# Reading a nanobody interface with a lipocalin-like protein

The target is a lipocalin-like domain-containing protein from Zhouia, possibly a single domain of it: MPINKLPKSVLLFTTATLLSCNSNNLENKIAKDWQVTKMQRYVKVTSNGFAPMDIDISPKTSYNFKKDGKTEIITQLGSKMDGTWKNIDSTIIITAMGEKKSFKIDSISDTSMLLSSNTFKFYLRKKVQN

The starting binder is a nanobody (VHH) of 120 residues: QVQLQESGGGLVQAGGSLRLSCAASGSSISNMLMGWYRQAPGKQRELVAAITGSGSTAYANSVKGRFTISRDNAANTVYLQMNSLKPEDTAVYYCNVEDLDSPVNPRDYWGQGTQVTVSS

Predicted starting complex, target first:
């Protein structure tokens, strides 16, 4: 089996494109009003195994990340919570009620986002207007 | 603030049954994630069973098919029915309630525990 290395030009071009585009494009993709469509808790069911457990959420549960850095969250029980947000690399940091929490962006598109924090996973979809 | 009180523990022979109760006071637990955990001597605390407000459940593989978690929201109480008990089930059993309404600062509450001893 031959040595499988990517050409230097392919690696250089790919690296530069990713670094340049991801910072600006990512914040623009995050800055939307998102509905939470599913929330899962991963629970330890063996010494080294986890299983997902679907957590109850309100049909109103949402994360609105505004372009001015404010966020408005409707929680899983329907309560409103206000705060601020910042994007650093692949992380959203939310500050609310005197606390700060990091959410890893597992995936994001123009219409969907997957976030994780500790043993929780949040499935989000862009709200349609009205 | 939620206070939790477990009851129903005791000494039972292998193959026997026990029913644990966890009574909550201070706030309604009807929308909270409820769980039973256990800790045997020299071991870390482990999940036994969990139940959501809507009734979805999860079980540790070691107890699946033998233990059943349930809740009675009117009584503000969660139960663990333990059947076909084995000496390996010997532990202190703890009730846990998680209030997940604040994703930035979730809170949980623990009972003081109830001893279950399964003799061979």
């Amino acid at each position: 089996m031959p040595i499988n290395k990517l050409p230097k030009s392919v690696l250089l071009f790919t690296t530069a494109t990713l670094l340049s585009c991801n910072s600006n494009n990512l914040e623009n993709k995050i800055a939307k009003d998102w509905q939470v469509t599913k929330m899962q808790r991963y629970v330890k069911v063996t010494s080294n195994g986890f299983a997902p457990m679907d957590i109850d959420i309100s049909p109103k549960t949402s994360y609105n990340f505004k372009k001015d850095g404010k966020t408005e969250i409707i929680t899983q029980l329907g309560s409103k919570m206000d705060g601020t947000w910042k994007n650093i690399d692949s992380t959203i940091i939310i500050t609310a009620m005197g606390e700060k929490k990091s959410f890893k962006i597992d995936s994001i598109s123009d219409t969907s986002m997957l976030l994780s924090s500790n043993t929780f996973k949040f499935y989000l979809r862009k709200k349609v207007q009205n | 603030q939620v206070q939790l009180q477990e009851s129903g523990g005791g000494l039972v022979q292998a193959g026997g049954s026990l029913r644990l109760s966890c009574a909550a006071s201070g706030s309604s637990i009807s929308n909270m994630l409820m769980g039973w955990y256990r800790q045997a001597p020299g071991k870390q605390r482990e999940l036994v069973a969990a139940i959501t407000g809507s009734g979805s459940t999860a079980y540790a593989n070691s107890v699946k098919g033998r233990f059943t978690i349930s809740r009675d929201n009117a009584a503000n109480t969660v139960y663990l029915q333990m059947n076909s008990l084995k000496p390996e089930d010997t532990a202190v059993y703890y009730c846990n309630v998680e209030d997940l309404d604040s994703p930035v600062n979730p809170r949980d509450y623990w009972g003081q525990g109830t001893q279950v001893t399964v003799s061979s």

Residues are numbered sequentially along each chain, not by an antibody scheme. All structures are predicted, and each effect comes from comparing modelled interfaces rather than from an experiment.

The site consists of strands and neighbouring loops. In the starting model, the binder's CDR3 lies against a largely nonpolar surface that includes target Ile55, Tyr63, Met81, Ile94 and Phe120. It also hydrogen-bonds around target Thr75 and forms a salt bridge from its Glu98 to target Arg41. CDR1 and CDR2 gather around target Met53, with CDR2 also reaching Asp56, while the framework meets target Val43, Val45 and Thr46.

Each mutant is compared with the parent, meaning the best design up to that point.

## 1. D101Y

Binder Asp101, in CDR3, becomes tyrosine. The aspartate hydrogen-bonds to target Thr75, Ser79 and the backbone of Leu77, and also rests against Leu77.

The modelled interface deteriorates, so the parent is kept. Tyr101 retains a backbone hydrogen bond to Thr75 and lies against Ser79 and Met97, but the side-chain hydrogen bonds are gone. Farther away, binder Gly53 and Asn61 lose backbone bonds to target Asp56 and Val45. A compact carboxylate can accept hydrogen bonds from several directions, which probably suits this polar spot better than a bulky ring.

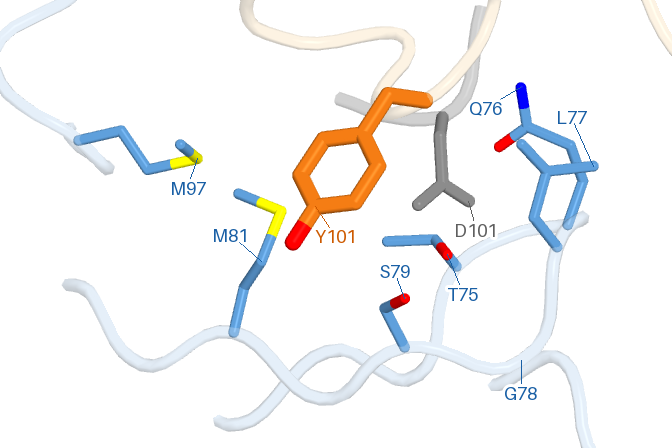
D101Y near target Thr75, Leu77, Ser79 and Met97, with the old side chain gray, the new one orange and target residues blue. In every panel, a dashed line is a polar contact in that particular model; a bond that most other predictions lack is treated as absent in the text.

## 2. P103N

Asparagine replaces Pro103, a CDR3 residue that sits against target Tyr63 and Met81.

This change is predicted to be strongly deleterious and is dropped. Asn103 only grazes Met81. Binder Asn105 gains a hydrogen bond to target Glu99, but binder Asp101 loses its bond to the Leu77 backbone. Proline offers both a nonpolar ring and a restrained backbone, and losing either could explain the result.

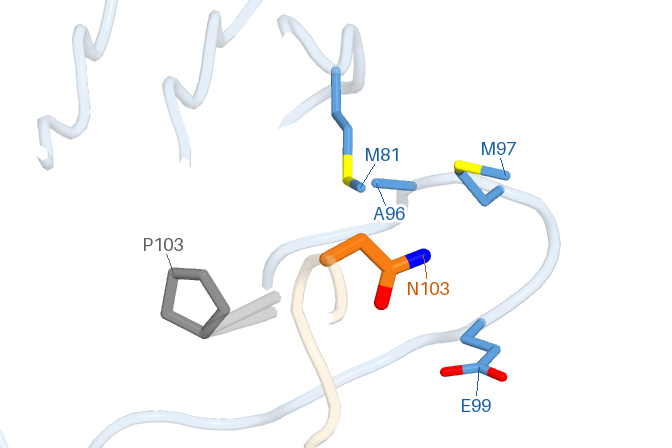
P103N with target Met81, Ala96, Met97 and Glu99, the old binder superimposed on the new pose.

## 3. N105F

Further along CDR3, Asn105 becomes phenylalanine. The asparagine leans only on target Glu99.

The modelled interface improves, and this mutant becomes the parent. Phe105 spreads across target Met81, Ile94, Ala96, Glu99 and Lys101. Its ring probably covers nonpolar surface that asparagine leaves open, including the carbon stems of the charged residues. Elsewhere, binder Leu33 gains contact with target Arg41 and Leu100 with Met39, while a few contacts lapse, including that of Pro103 with Met81.

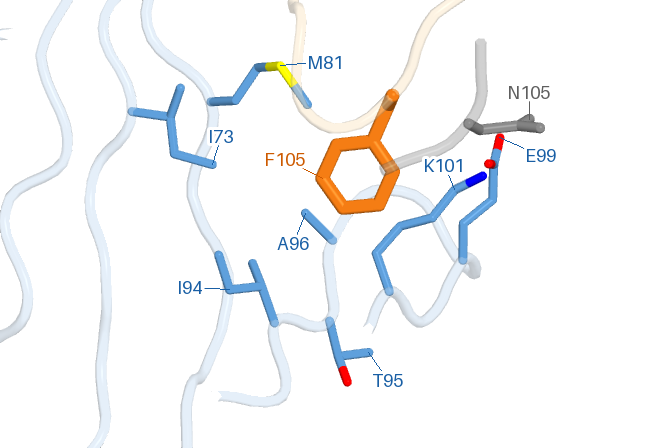
N105F among target Met81, Ile94, Ala96, Glu99 and Lys101.

## 4. S54N

In CDR2, Ser54 changes to asparagine. The serine hydrogen-bonds to target Asp56 through both backbone and side chain.

The predicted effect is neutral, leaving the parent in place. Asn54 still hydrogen-bonds to Asp56 and now presses against it, though the backbone bond is lost. An amide can donate a hydrogen bond as a hydroxyl does, so the exchange seems roughly even.

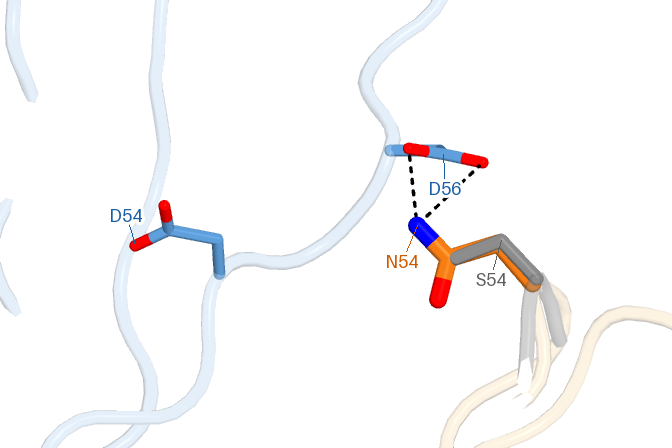
S54N beside target Asp54 and Asp56.

## 5. F105L

Leucine takes the place of CDR3 Phe105, whose ring covers target Met81, Ile94, Ala96, Glu99 and Lys101.

The modelled interface deteriorates sharply, and phenylalanine stays. Leu105 keeps Lys101 and reaches Ser117, but leaves the rest of the patch. Binder Asp101 also loses its hydrogen bonds to target Gln76, while regaining one to Ser79. Being hydrophobic is apparently not enough here: the size and flat face of the ring probably matter too.

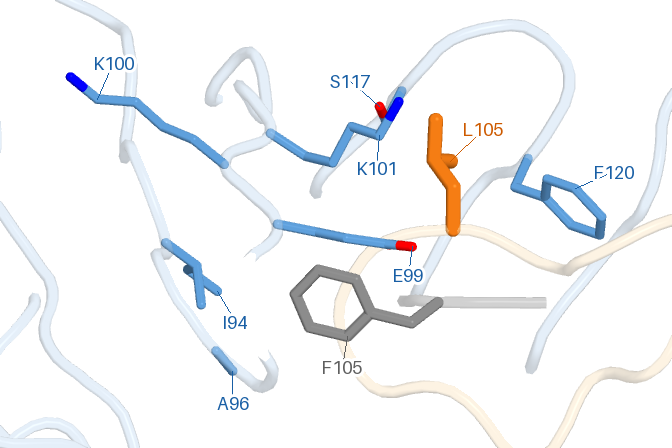
F105L with target Ile94, Ala96, Glu99, Lys101 and Ser117.

## 6. L33I

Leu33, in CDR1, is exchanged for its isomer isoleucine. The leucine contacts target Arg41, Met53 and Ile55.

The prediction is strongly deleterious, so leucine is retained. Ile33 touches only Ile55, and binder Leu100 loses contact with target Met39. Isoleucine branches closer to the backbone, which probably places its bulk poorly for reaching across this surface. Residues of identical composition need not be interchangeable.

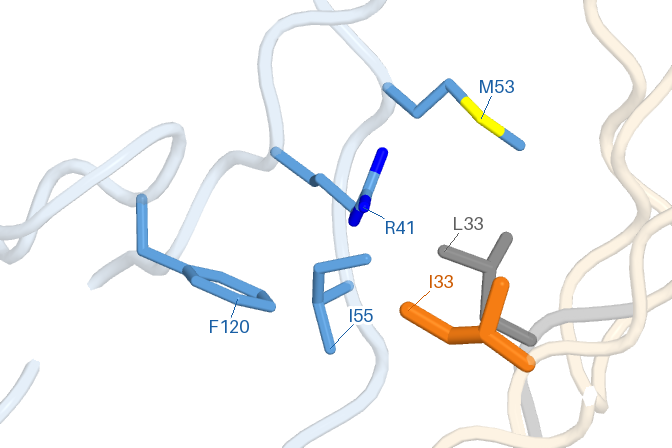
L33I near target Arg41, Met53 and Ile55.

## 7. S102N

CDR3 Ser102 becomes asparagine. The serine makes only marginal contact with target Thr75 and Met81.

This change is predicted to be beneficial and joins N105F in the new parent. Asn102 settles against Thr75. Next to it, binder Pro103 gains contact with target Thr61 and Tyr63, and Val104 with Ile73. In exchange, binder Asp101 no longer packs against Thr75, nor Phe105 against Ile94. The new side chain forms no evident hydrogen bond to the target, so the benefit may come from a better seating of the whole loop.

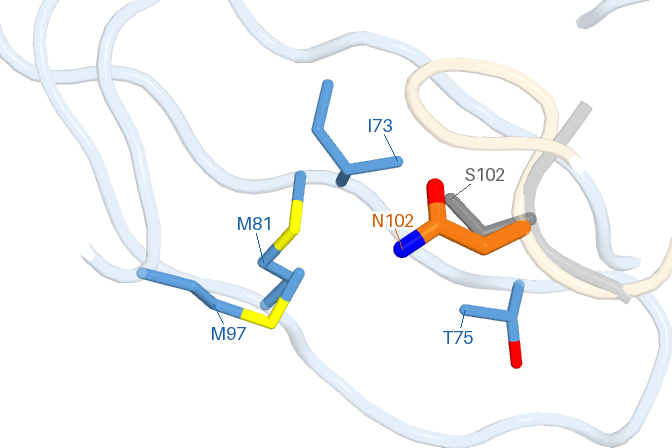
S102N with target Ile73, Thr75, Met81 and Met97.

## 8. T57A

Thr57, a CDR2 residue that just brushes target Met53, is shortened to alanine.

The modelled interface holds about level, and the change is not adopted. Ala57 is equally peripheral, although binder Thr52 loses its contact with Met53. The threonine side chain probably contributes little.

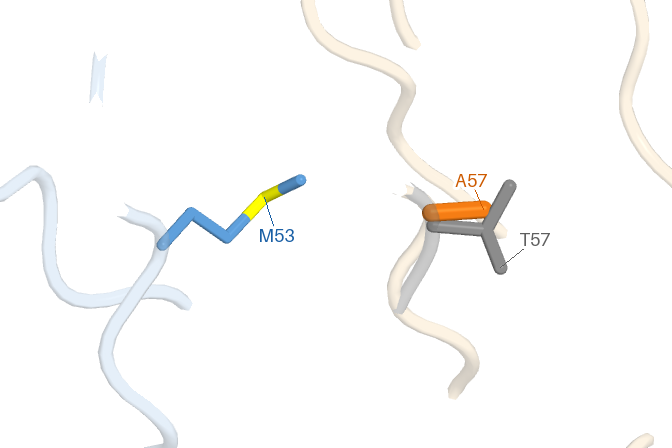
T57A beside target Met53.

## 9. S54R

Arginine replaces CDR2 Ser54, with its backbone and side-chain hydrogen bonds to target Asp56.

The change is predicted to be neutral, so serine remains. Arg54 keeps the backbone bond, lies against Asp56 and forms a salt bridge with it. The cost of desolvating the charges and ordering a long side chain may cancel the attraction. Serine, asparagine and arginine all appear to satisfy this aspartate similarly.

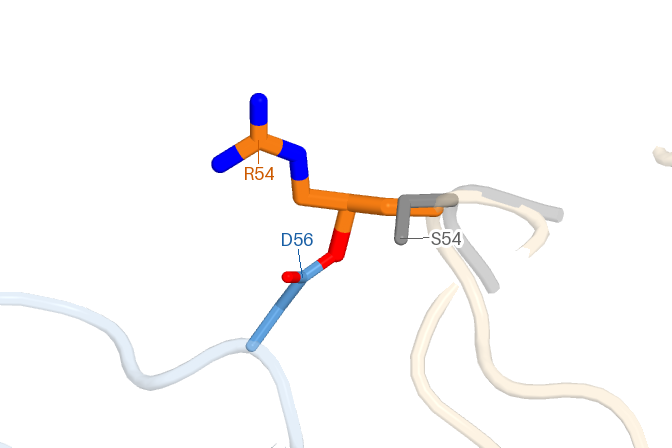
S54R beside target Asp56.

## 10. G53S

Gly53 in CDR2 becomes serine. In the current parent, the glycine scarcely reaches target Asp56.

No appreciable difference is predicted, and the parent stands. Ser53 adds a hydrogen bond to Asp56. That aspartate already has binder Ser54 as a partner, and a further bond may merely replace one to water.

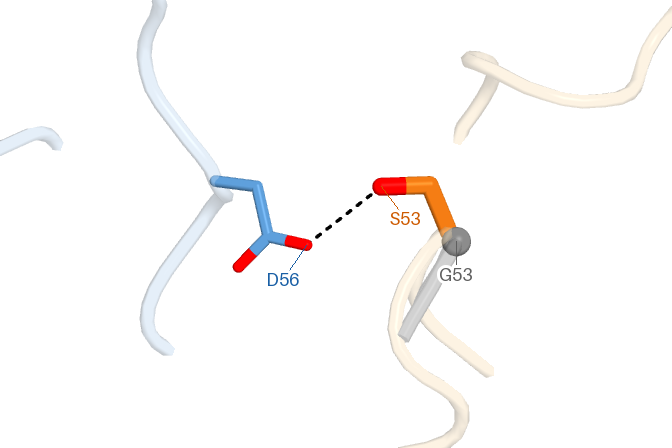
G53S beside target Asp56.

## 11. Y59E

Tyr59, at the end of CDR2, changes to glutamate. The tyrosine has only a glancing contact with target Val45.

The predicted outcome is neutral, and tyrosine is kept. Glu59 stays just as distant. Tolerance of a charge in place of a ring suggests that this side chain lies outside the working interface.

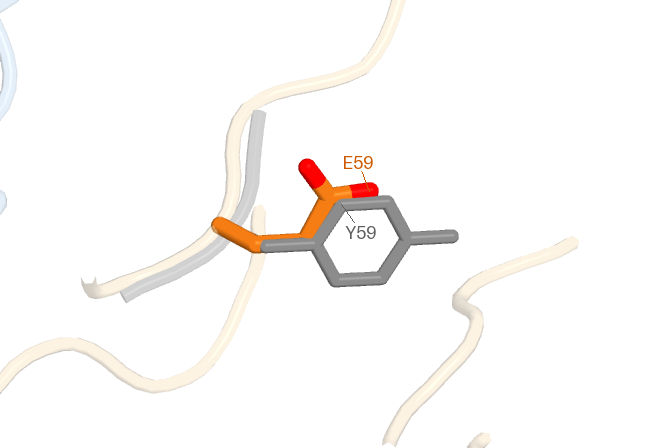
Y59E, with no target residue near enough to be drawn.

## 12. L33Y

Tyrosine is substituted for CDR1 Leu33, which rests on target Arg41, Met53 and Ile55.

The modelled interface is essentially as good as before, so the parent is unchanged. Tyr33 gives up Met53 and Ile55 but keeps Arg41 and gains Val43. Leucine and tyrosine both reach Arg41, and neither branches at the beta carbon. Either feature could explain why they fare better than isoleucine.

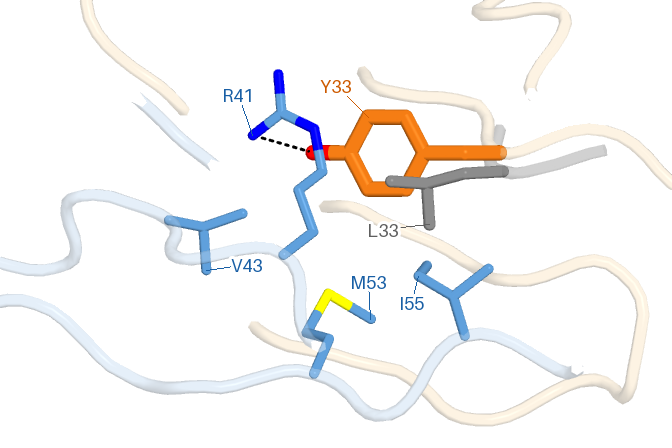
L33Y among target Arg41, Val43, Met53 and Ile55.

## 13. N102P

CDR3 Asn102, which lies against target Thr75, becomes proline.

A steep deterioration of the modelled interface follows, and asparagine is retained. Pro102 contacts Met81 instead. Binder Asp101 now packs against target Thr75 and Gln76 but loses a hydrogen bond to each, and binder Leu33 parts from Ile55. A new backbone bond from binder Val104 to target Tyr63 does not compensate. Proline restricts the backbone and removes its NH, which probably distorts the loop beside Asp101.

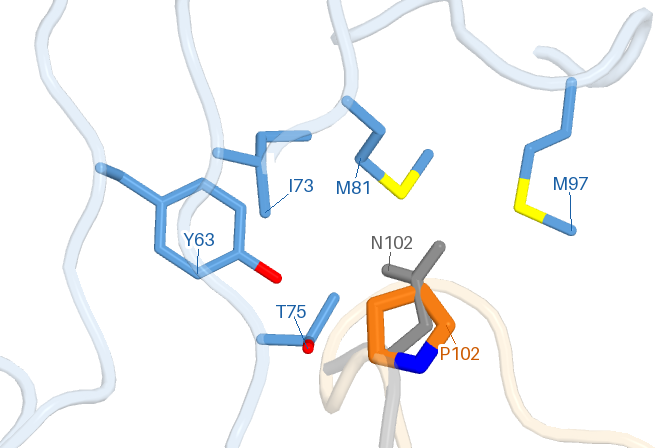
N102P with target Tyr63, Ile73, Thr75 and Met81.

## 14. G53A

Alanine replaces Gly53 of CDR2, which sits at the fringe of target Asp56.

This mutant is predicted to be neutral and is set aside. Ala53 also hardly touches Asp56. Together with the serine result, this suggests room for a small side chain but little to gain from one.

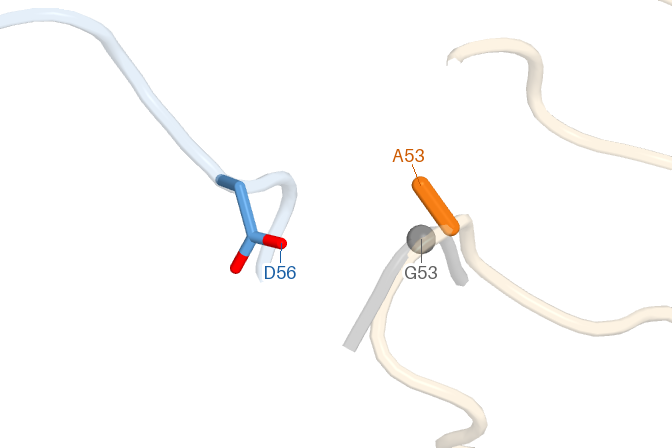
G53A beside target Asp56.

## 15. Y59I

CDR2 Tyr59, only loosely in touch with target Val45, changes to isoleucine.

The modelled interface neither improves nor deteriorates appreciably, and the parent is kept. Ile59 makes the same faint contact. Aromatic, acidic and aliphatic residues all behave alike here, probably because none engages the target closely.

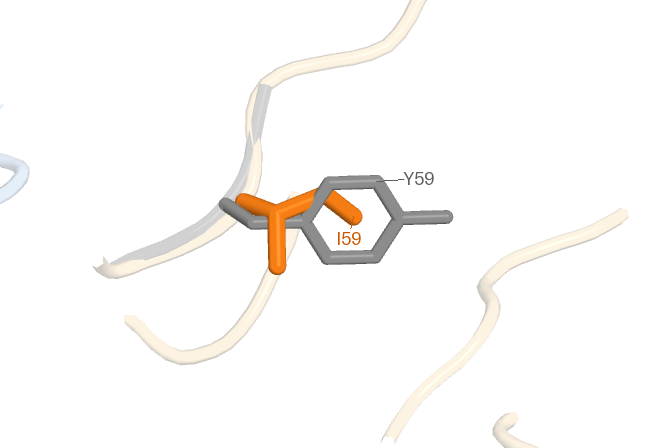
Y59I, with no target residue within drawing range.

## 16. F105N

CDR3 Phe105 returns to asparagine, now with Asn102 present. In this parent the ring contacts target Met81, Ala96, Met97, Glu99, Lys100 and Lys101.

The reversal is predicted to be strongly deleterious, so phenylalanine stays. Asn105 touches only Glu99. Binder Gly53 recovers its backbone bond to target Asp56, but the contacts that arrived with S102N disappear: binder Asn102 leaves Thr75, Pro103 leaves Thr61, and Val104 leaves Ile73. The ring therefore seems to support the placement of the loop as well as covering its own patch.

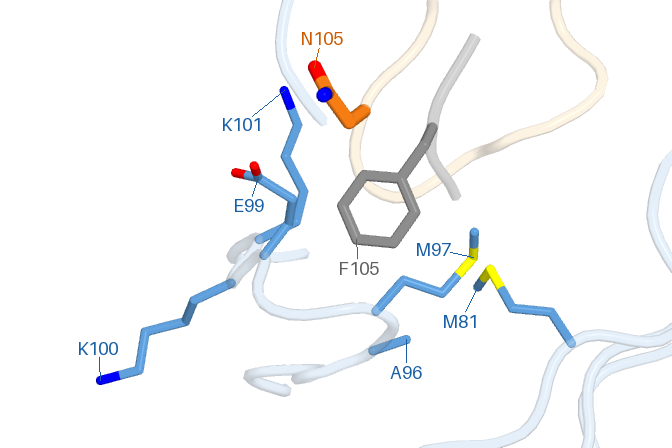
F105N among target Met81, Ala96, Met97, Glu99, Lys100 and Lys101.

## The resulting design

The best design overall is mutant 7, carrying N105F and S102N. Its modelled interface is far better than the starting one and is predicted with confidence.

Its sequence is: QVQLQESGGGLVQAGGSLRLSCAASGSSISNMLMGWYRQAPGKQRELVAAITGSGSTAYANSVKGRFTISRDNAANTVYLQMNSLKPEDTAVYYCNVEDLDNPVFPRDYWGQGTQVTVSS

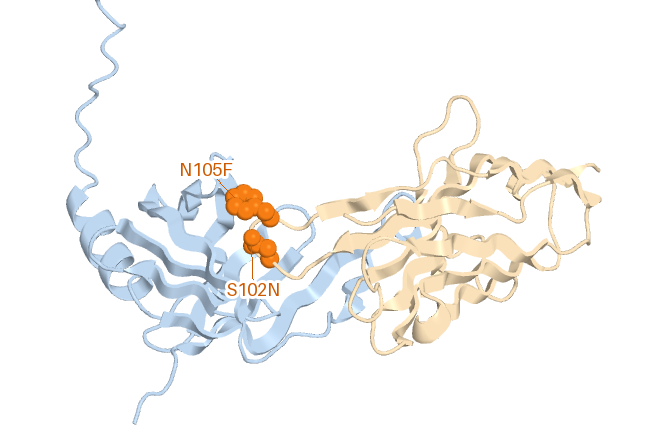
The final complex, with the target pale blue, the binder pale orange and the side chains that differ from the start as orange spheres.

## What this target wants from a binder

The predictions favor a CDR3 that combines close nonpolar packing with a well-placed polar anchor. Binder position 105 does best with phenylalanine, spanning target Met81 and the stretch from Ala96 to Lys101. Proline is favored at 103, against target Thr61, Tyr63, Ile73 and Phe122. Aspartate at 101 hydrogen-bonds to target Thr75, Gln76 and Leu77, with asparagine at 102 resting on Thr75. In CDR1, position 33 accepts leucine or tyrosine, both of which reach target Arg41.

Other contacts go untested. Binder Leu100, Val104 and Pro106 add nonpolar packing, Glu98 pairs with target Arg41, Ala50, Thr52 and Ala58 surround target Met53, and framework Leu47 and Asn61 meet the strand bearing target Val43 and Val45.

The models disfavor tyrosine at binder position 101, proline at 102, asparagine at 103, leucine or asparagine at 105, and isoleucine at 33. Positions 53, 54, 57 and 59 tolerate every change tried, but even an added hydrogen bond or salt bridge to target Asp56 brings no clear predicted gain. What the predictions reward most is the fit of CDR3 against the target's strands.